# Fitting a minibinder to a cyanobacterial HEPN protein

The target was a HEPN domain-containing protein from Cyanophyceae, the cyanobacteria. Its binding site lay mostly on a helix near the C-terminus and the short tail after it, with an N-terminal helix along one edge.

Target sequence: MSEDSFPQAAARHLHDAKILLDKERWDNAVYLAGYVVECSFKVLVKVYIPEDQTAVKKYGHDLTELQGKAMDRLRLMYPVLDMQLPASRTTGTVLDKDHPERRYAKSGLWNQTQAEEAVNRAEEIYQETIPKFILDGILSSEEL

Starting minibinder, 71 residues: GKMSREERIKLVDILEEVVNKSPEEQAEFLSKPEEYKRKGLLMWTAWEFVFRVTMKLLKRAVKIYKKKFAQ

In silico complex, binder last:
Amino acid sequence: MSEDSFPQAAARHLHDAKILLDKERWDNAVYLAGYVVECSFKVLVKVYIPEDQTAVKKYGHDLTELQGKAMDRLRLMYPVLDMQLPASRTTGTVLDKDHPERRYAKSGLWNQTQAEEAVNRAEEIYQETIPKFILDGILSSEEL
Amino acid sequence: GKMSREERIKLVDILEEVVNKSPEEQAEFLSKPEEYKRKGLLMWTAWEFVFRVTMKLLKRAVKIYKKKFAQ
């Protein structure tokens, strides 16, 4: 059985990131928010390019490429998706850099405002992908 | 599998009912995960939506999809 599920991982990381925010645990809230974004965009790659096992590996943990280059590839392959892909990006938040290497970062680098902004942006991206695609009939509800 | 259009309409109707509940009623809904899991895929999916999606975003999704499904 596969142990990977990007939809379940995204939801779990988002839920836990919110718990960490409530407990004032900024560092790991930011860290998990990065994975929410990664998993959310990887769902799109897997849904629309299921035949290409290298597509998800190609982007790895690179949020810039997942949000940009991978989405541009999907727009070229499926022009009707242009207005339906997530509009939200990590731009302007601490998530723009160092994912996932920040897992090794010194404690205390990120303040409350930065962590809240990162988790909120990750939640917007999550909402624009997994729940939306389930309601659109694109993604199986069992993926939750 | 994927939900049919009819199942997605029913899901949105269930979610609409939940978002219009009081906070206390919403907490009671969330307190019963095994009950909704036993009721089948539709009710379990509704429970997971309410659990994982903030109430703010859930209300927004309901508004959008009620309009979409009304054609």

All structures and effects on binding here were computed rather than measured, and they may be mistaken.

In the starting model, the binder's F49 sat on a hydrophobic patch formed by the target's P131, I134, L135 and L144. The binder's R8 and Y65 both reached the target's L135 and D136, and binder K68 made a salt bridge with that aspartate. Each round applied one or two swaps to the best design so far, the incumbent, and compared the variant with it.

## The binder's N-terminus and helix 4

Round 1 tried K2W+V12W. K2, in the binder's opening loop, rested against the target's I138, while V12 in helix 1 only grazed the target's L135. The pair was predicted to impair binding severely, and the variant could not be placed reliably on the target. Two bulky rings may have been too much to accommodate, though neither was tested alone.

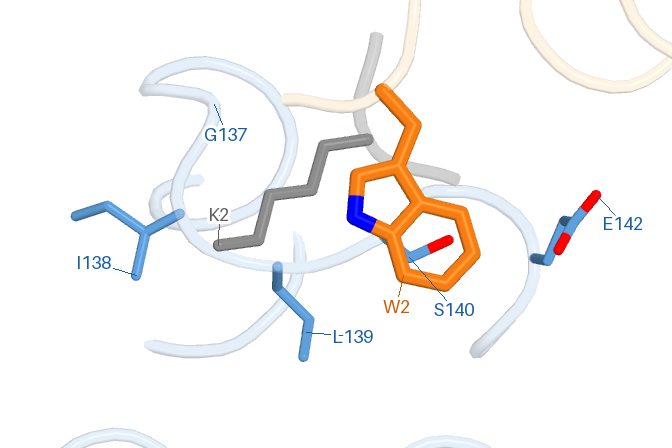
K2W near the target's I138 and S140, overlaid on the incumbent's pose, with the old side chain gray, the new one orange and target residues blue. The close-ups each come from a single predicted structure, whose polar contacts are dashed; the discussion ignores those that don't recur across predictions.

In round 2, R52W replaced a helix 4 arginine that lightly touched the target's A11, Y126 and L144. The variant ranked far lower, with no dependable binding geometry. L144 ended the target chain, so a flexible, positive side chain may have suited the area around its terminal carboxylate better than a rigid indole.

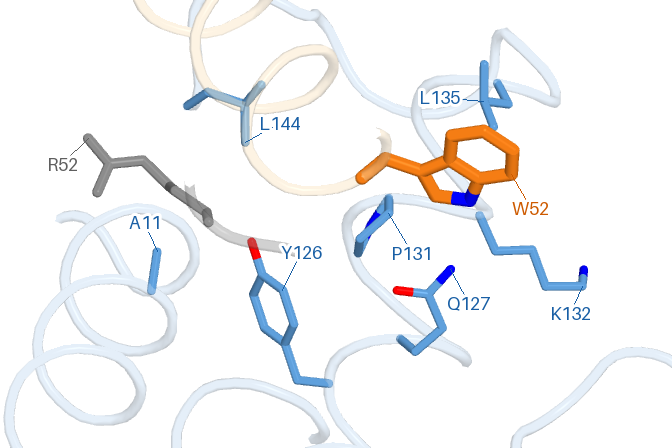
R52W overlaid on the incumbent's pose, with the target's A11, Y126 and L144.

## Around the target's L135, D136 and E123

Round 3 made Y65E in helix 5. The tyrosine lay against the target's L135 and D136 and hydrogen-bonded to both D136 and the backbone of K132. The modelled interface deteriorated sharply, leaving the binder's position uncertain. Losing the ring and putting a negative charge beside D136 could both have contributed.

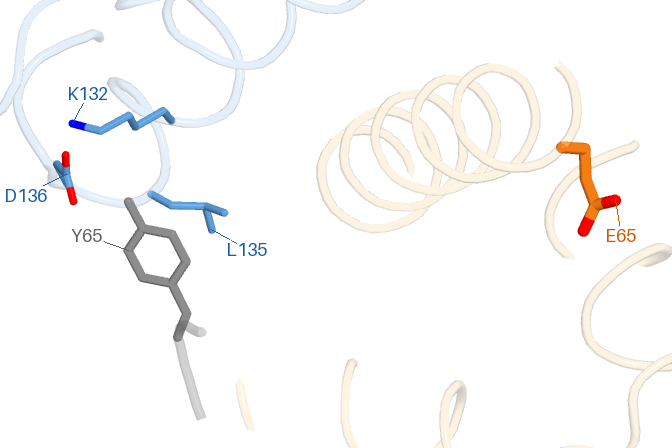
Y65E on the incumbent's pose, beside the target's K132, L135 and D136.

Round 4 tested T54N, at a binder loop residue that touched the target's K18 and hydrogen-bonded to its E123. The ranking hardly moved, and the incumbent stayed. N54 made a backbone hydrogen bond to E123, perhaps an adequate substitute. The binder's Y65 also lost its bond to the target's K132 backbone, suggesting that this bond was dispensable.

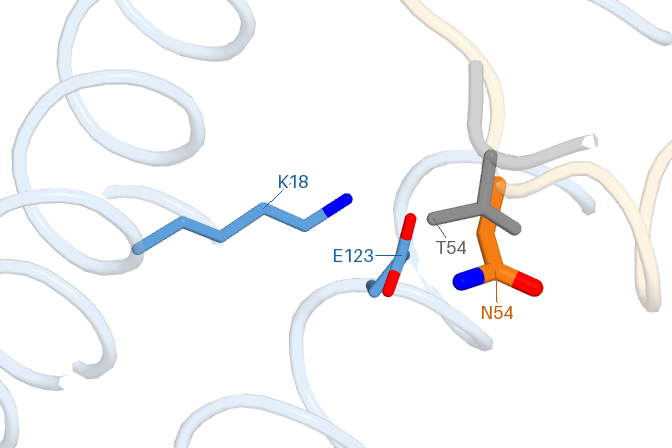
T54N with the target's K18 and E123.

Round 5 combined R8L+L11D in helix 1. R8 hydrogen-bonded to the backbone of the target's L135 and lay along L135, D136 and G137, whereas L11 just brushed L135. This variant came out far behind in the prediction and had no trustworthy pose. Arginine suits the exposed carbonyls at the end of a helix, which leucine cannot bond to. A new charge near the greasy L135 may have added to the cost.

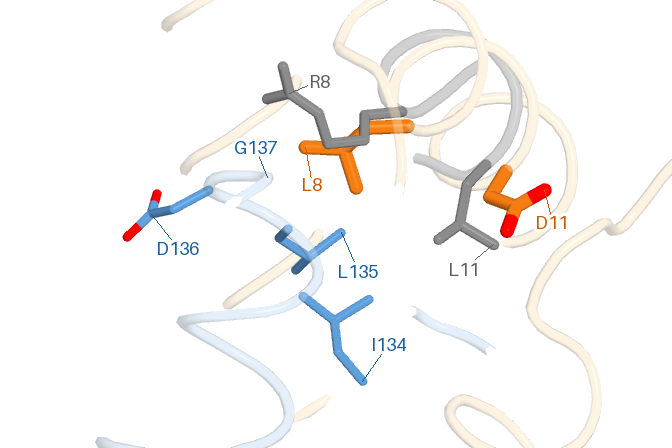
R8L+L11D on the incumbent's pose, with target residues I134 to G137.

With Y65W, round 6 enlarged the ring that covered the target's L135 and bonded to its D136. The swap was computed to be highly unfavorable, and no new contacts could be assigned with confidence. Being aromatic was apparently not enough: tryptophan has a different outline and lacks the tyrosine hydroxyl.

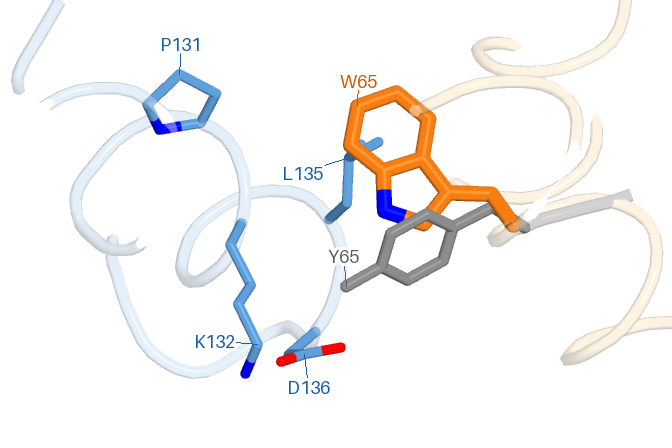
Y65W overlaid on the incumbent's pose, near the target's K132, L135 and D136.

Round 7 introduced V53S in the binder loop, where valine made only glancing contact with the target's Y126 and P131. The prediction was essentially level, so the swap was not kept. S53 skimmed the target's K18, E123 and Q127 instead. The binder's T54 gained a backbone bond to E123, its L57 shifted from the target's Q127 to E124, and its F49 lost contact with L144. These gains and losses may have cancelled.

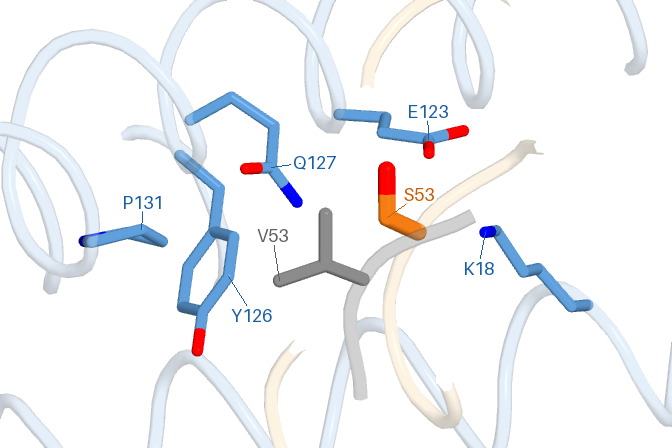
V53S among the target's K18, E123, Y126, Q127 and P131.

In round 8, F69S removed a helix 5 ring that scarcely reached the target's L135. It ranked far lower, without a reliable placement. So faint a contact did not explain the result, although the phenylalanine might have supported the binder's own fold.

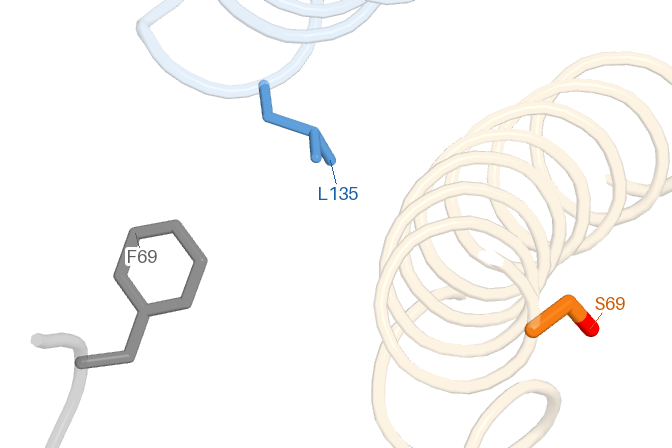
F69S on the incumbent's pose, with the target's L135.

Round 9 paired R8Q+E48S, changing the arginine bonded to the target's L135 backbone and a helix 4 glutamate that leaned on the target's L144. Predicted binding suffered badly, and the docking became uncertain. Glutamine can donate hydrogen bonds but may have lacked the reach or charge of arginine. Its effect could not be separated from that of E48S.

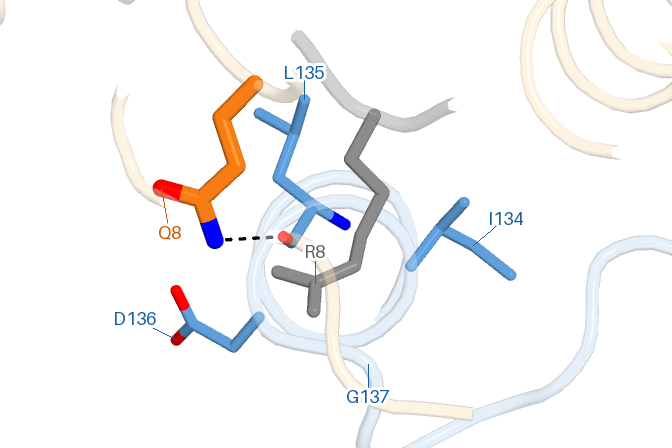
R8Q beside target residues I134 to G137.

Round 10 changed that arginine alone, with R8F, where it ran along the target's L135, D136 and G137. The modelled interface deteriorated greatly, and no convincing pose emerged. Since a large hydrophobic group could not stand in, the hydrogen bond or charge of R8 probably mattered, in keeping with both paired swaps at this position.

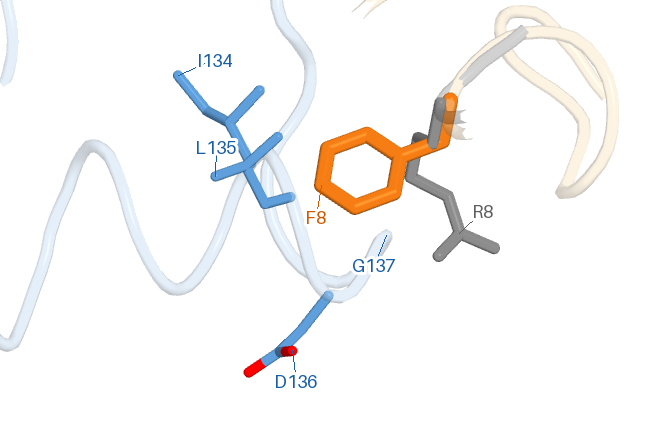
R8F overlaid on the incumbent's pose, with target residues I134 to G137.

In round 11, Y65N put a small amide in place of the tyrosine contacting the target's L135 and D136. The variant fell far behind in the prediction, its position unresolved. Asparagine kept the ability to hydrogen-bond, but was probably too short to reach D136 while covering L135.

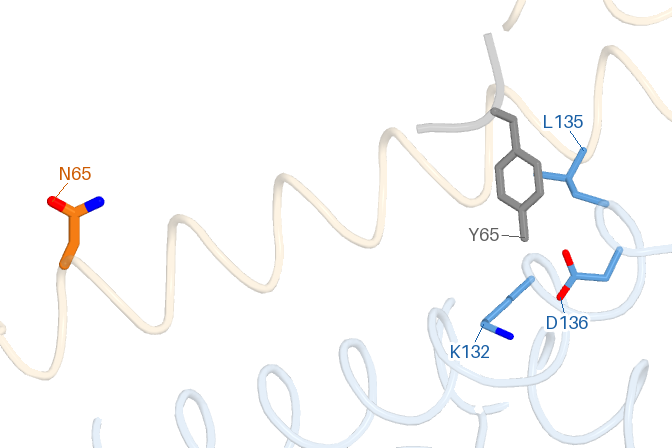
Y65N on the incumbent's pose, near the target's K132, L135 and D136.

## The rim of the site and the loop after helix 4

Round 12 tried G1M+F51R. G1 made a backbone hydrogen bond to the target's S140, and F51 in helix 4 grazed the target's H15. The pair was computed to be roughly neutral and was set aside. M1 kept the backbone bond, which needed no particular side chain, and R51 remained at the fringe of H15. The binder's L57 lost contact with the target's E123, and Y65 again gave up its K132 bond, at little apparent cost.

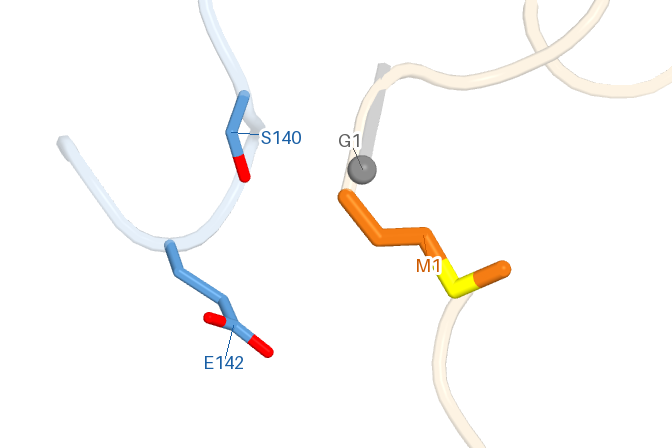
G1M with the target's S140 and E142.

Round 13 brought together R52G+Y65F. R52 sat loosely by the target's A11, Y126 and L144, while Y65 covered L135 and bonded to D136 and the K132 backbone. The combination was predicted to impair binding heavily and gave no clear arrangement of the two chains. Glycine may have loosened helix 4, and phenylalanine had no hydroxyl to offer D136. Either could have been responsible.

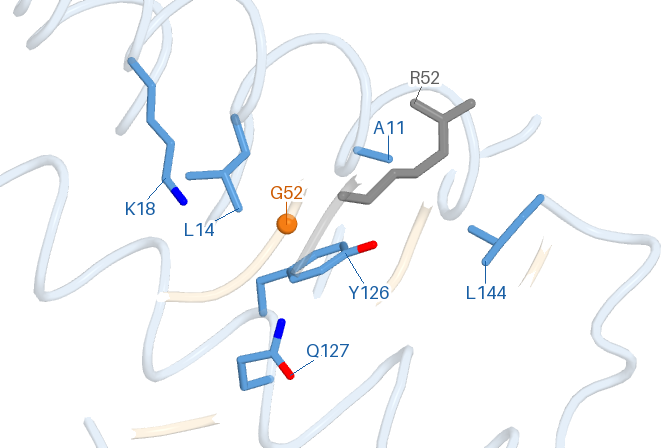
R52G near the target's A11, Y126, Q127 and L144.

In round 14, V53D placed an acid where valine lightly met the target's Y126 and P131. It ranked lower, and its pose was uncertain. Serine had been tolerated here, so the likely problem was a negative charge near those largely nonpolar side chains, more than the loss of valine.

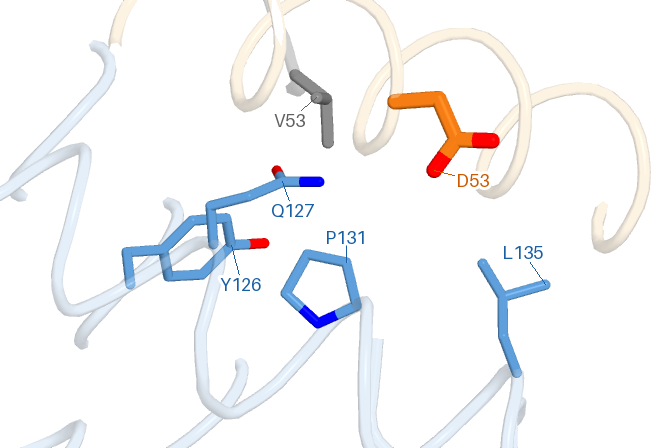
V53D on the incumbent's pose, with the target's Y126, Q127 and P131.

## From the target's Q127 to its C-terminus

Round 15 made A61Y in helix 5, where the alanine methyl barely reached the target's Q127 and L135. The swap was predicted to improve binding, and this variant replaced the starting design as the incumbent. Y61 hydrogen-bonded to the Q127 backbone and settled against the target's K132 and L135, apparently filling space that alanine had left empty.

Nearby, the binder's R52 gained contact with the target's Y126, V53 met Q127, and T54 formed a backbone bond to Q127. The contact between binder L57 and target E123 disappeared, as did the bond from binder Y65 to the K132 backbone.

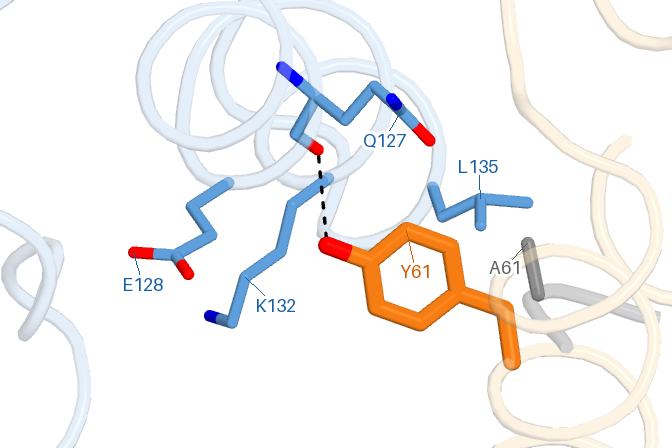
A61Y with the target's Q127, E128, K132 and L135.

Round 16 added E48K+F51E to the design carrying Y61. In that incumbent, E48 lay against the target's L144 and F51 against its H15. The pair came out ahead in the prediction, and both swaps were carried forward. K48 still touched L144, while E51 had no consistent partner on the target. The binder's R52 shifted its packing from Y126 to L144, and its T45 and V53 lost their contacts with the target's S141 and Q127, respectively.

A lysine plausibly suited the acidic end of the target better than a glutamate did. Neither swap was tested alone, however, so the gain belonged to the pair.

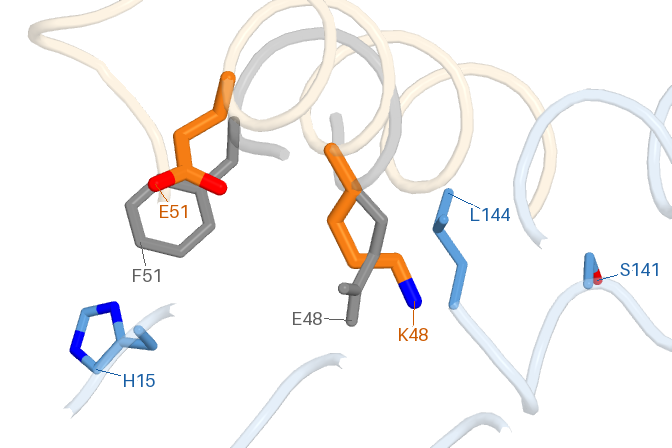
E48K+F51E with the target's H15, S141 and L144.

In round 17, R52S shortened an arginine that by now both pressed against the target's L144 and hydrogen-bonded to its backbone. The change was computed to be unfavorable, and arginine stayed. S52 only brushed Y126 and L144. The binder's T45 regained the target's S141, but T54 lost a hydrogen bond to Q127. As with tryptophan and glycine here, what was missing was probably a long, positive side chain able to hold the target's tail.

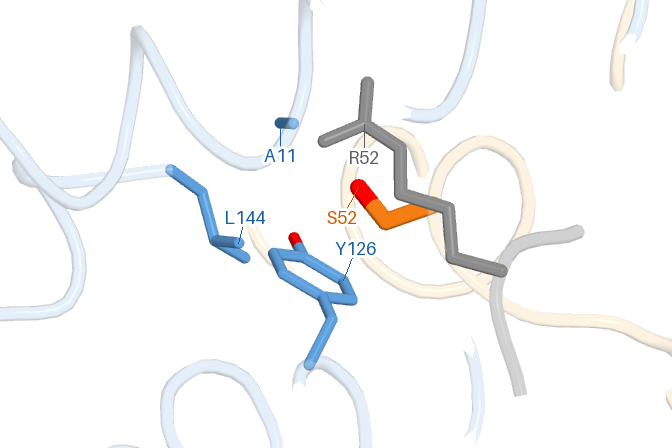
R52S near the target's A11, Y126 and L144.

Round 18 tested Y65L, at the tyrosine that still rested on the target's L135 and D136 and bonded to the latter. The variant ranked far below the incumbent. L65 kept the L135 contact but lost D136 entirely. The binder's R8 also lost its bond and packing with L135, and T54 its backbone bond to Q127. New contacts from binder M3 to target I134 and from binder R52 to target Q127 did not compensate. Taken with the other replacements, this suggested that position 65 needed both the shape and the hydroxyl of tyrosine.

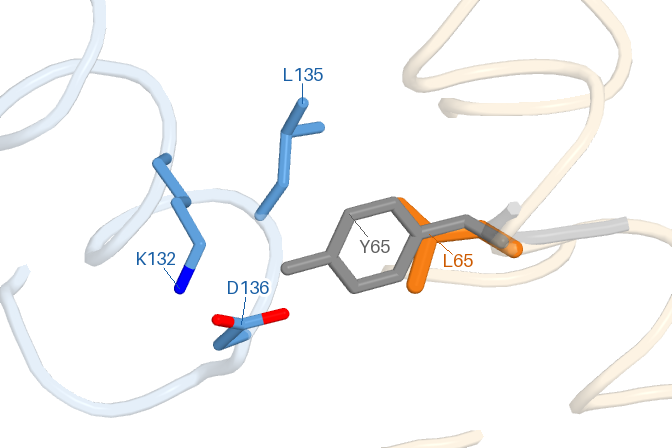
Y65L beside the target's K132, L135 and D136.

Round 19 made L57T in helix 5, where leucine leaned on the target's Q127. The modelled interface improved, and the swap was kept. T57 preserved that packing and added a hydrogen bond to Q127, while the binder's V53 returned to contact with the same residue. Threonine probably matched glutamine better because it offered a hydroxyl for the polar amide as well as a methyl for packing.

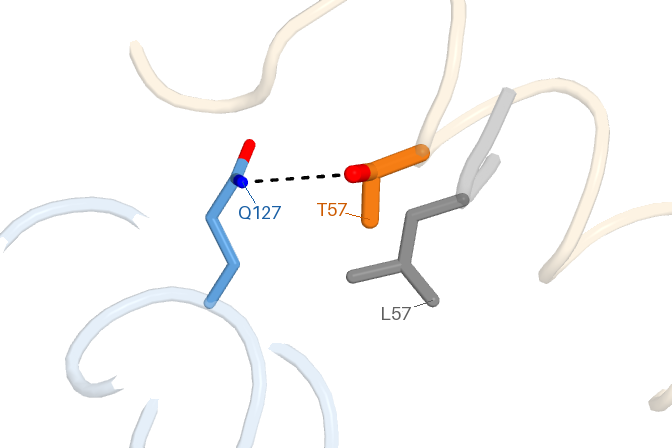
L57T with the target's Q127.

## The interface as a whole

The best design carried E48K+F51E+L57T+A61Y and ranked far higher than the start, with a confidently predicted interface.

Its sequence: GKMSREERIKLVDILEEVVNKSPEEQAEFLSKPEEYKRKGLLMWTAWKFVERVTMKTLKRYVKIYKKKFAQ

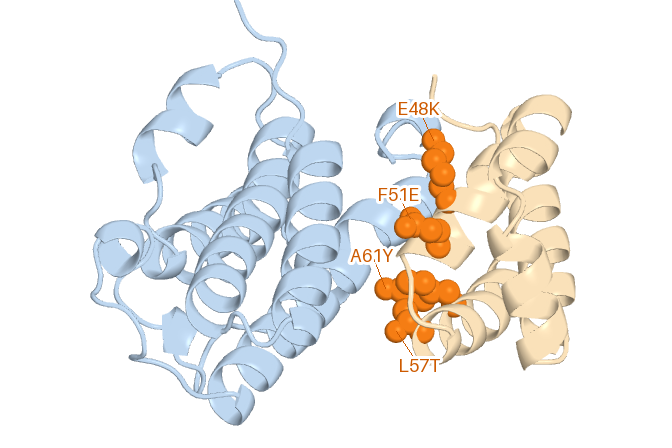
The whole final complex, with the target pale blue, the binder pale orange and the side chains that differ from the start as orange spheres.

The predictions favored a binder that surrounded the target's L135 with side chains able to pack and hydrogen-bond at once: arginine at position 8 for the L135 backbone, tyrosine at 65 for D136, and tyrosine at 61 for the Q127 backbone. The binder's F49 covered the hydrophobic patch and its K68 paired with D136, though neither was varied.

On one flank, the favored design met the target's Q127 with small polar side chains, threonines at 54 and 57. On the other, it met the terminal L144 with long, positive ones, arginine at 52 and lysine at 48, the lysine supported only in combination with F51E. Binder positions 1 and 51 appeared more forgiving, and the starting design also tolerated serine at 53 or asparagine at 54.

The predictions argued against replacing the binder's R8, R52 or Y65, against aspartate at 53, and against tryptophans at 2 and 12 together. They also favored keeping F69, which mattered far more than its slight contact with the target suggested.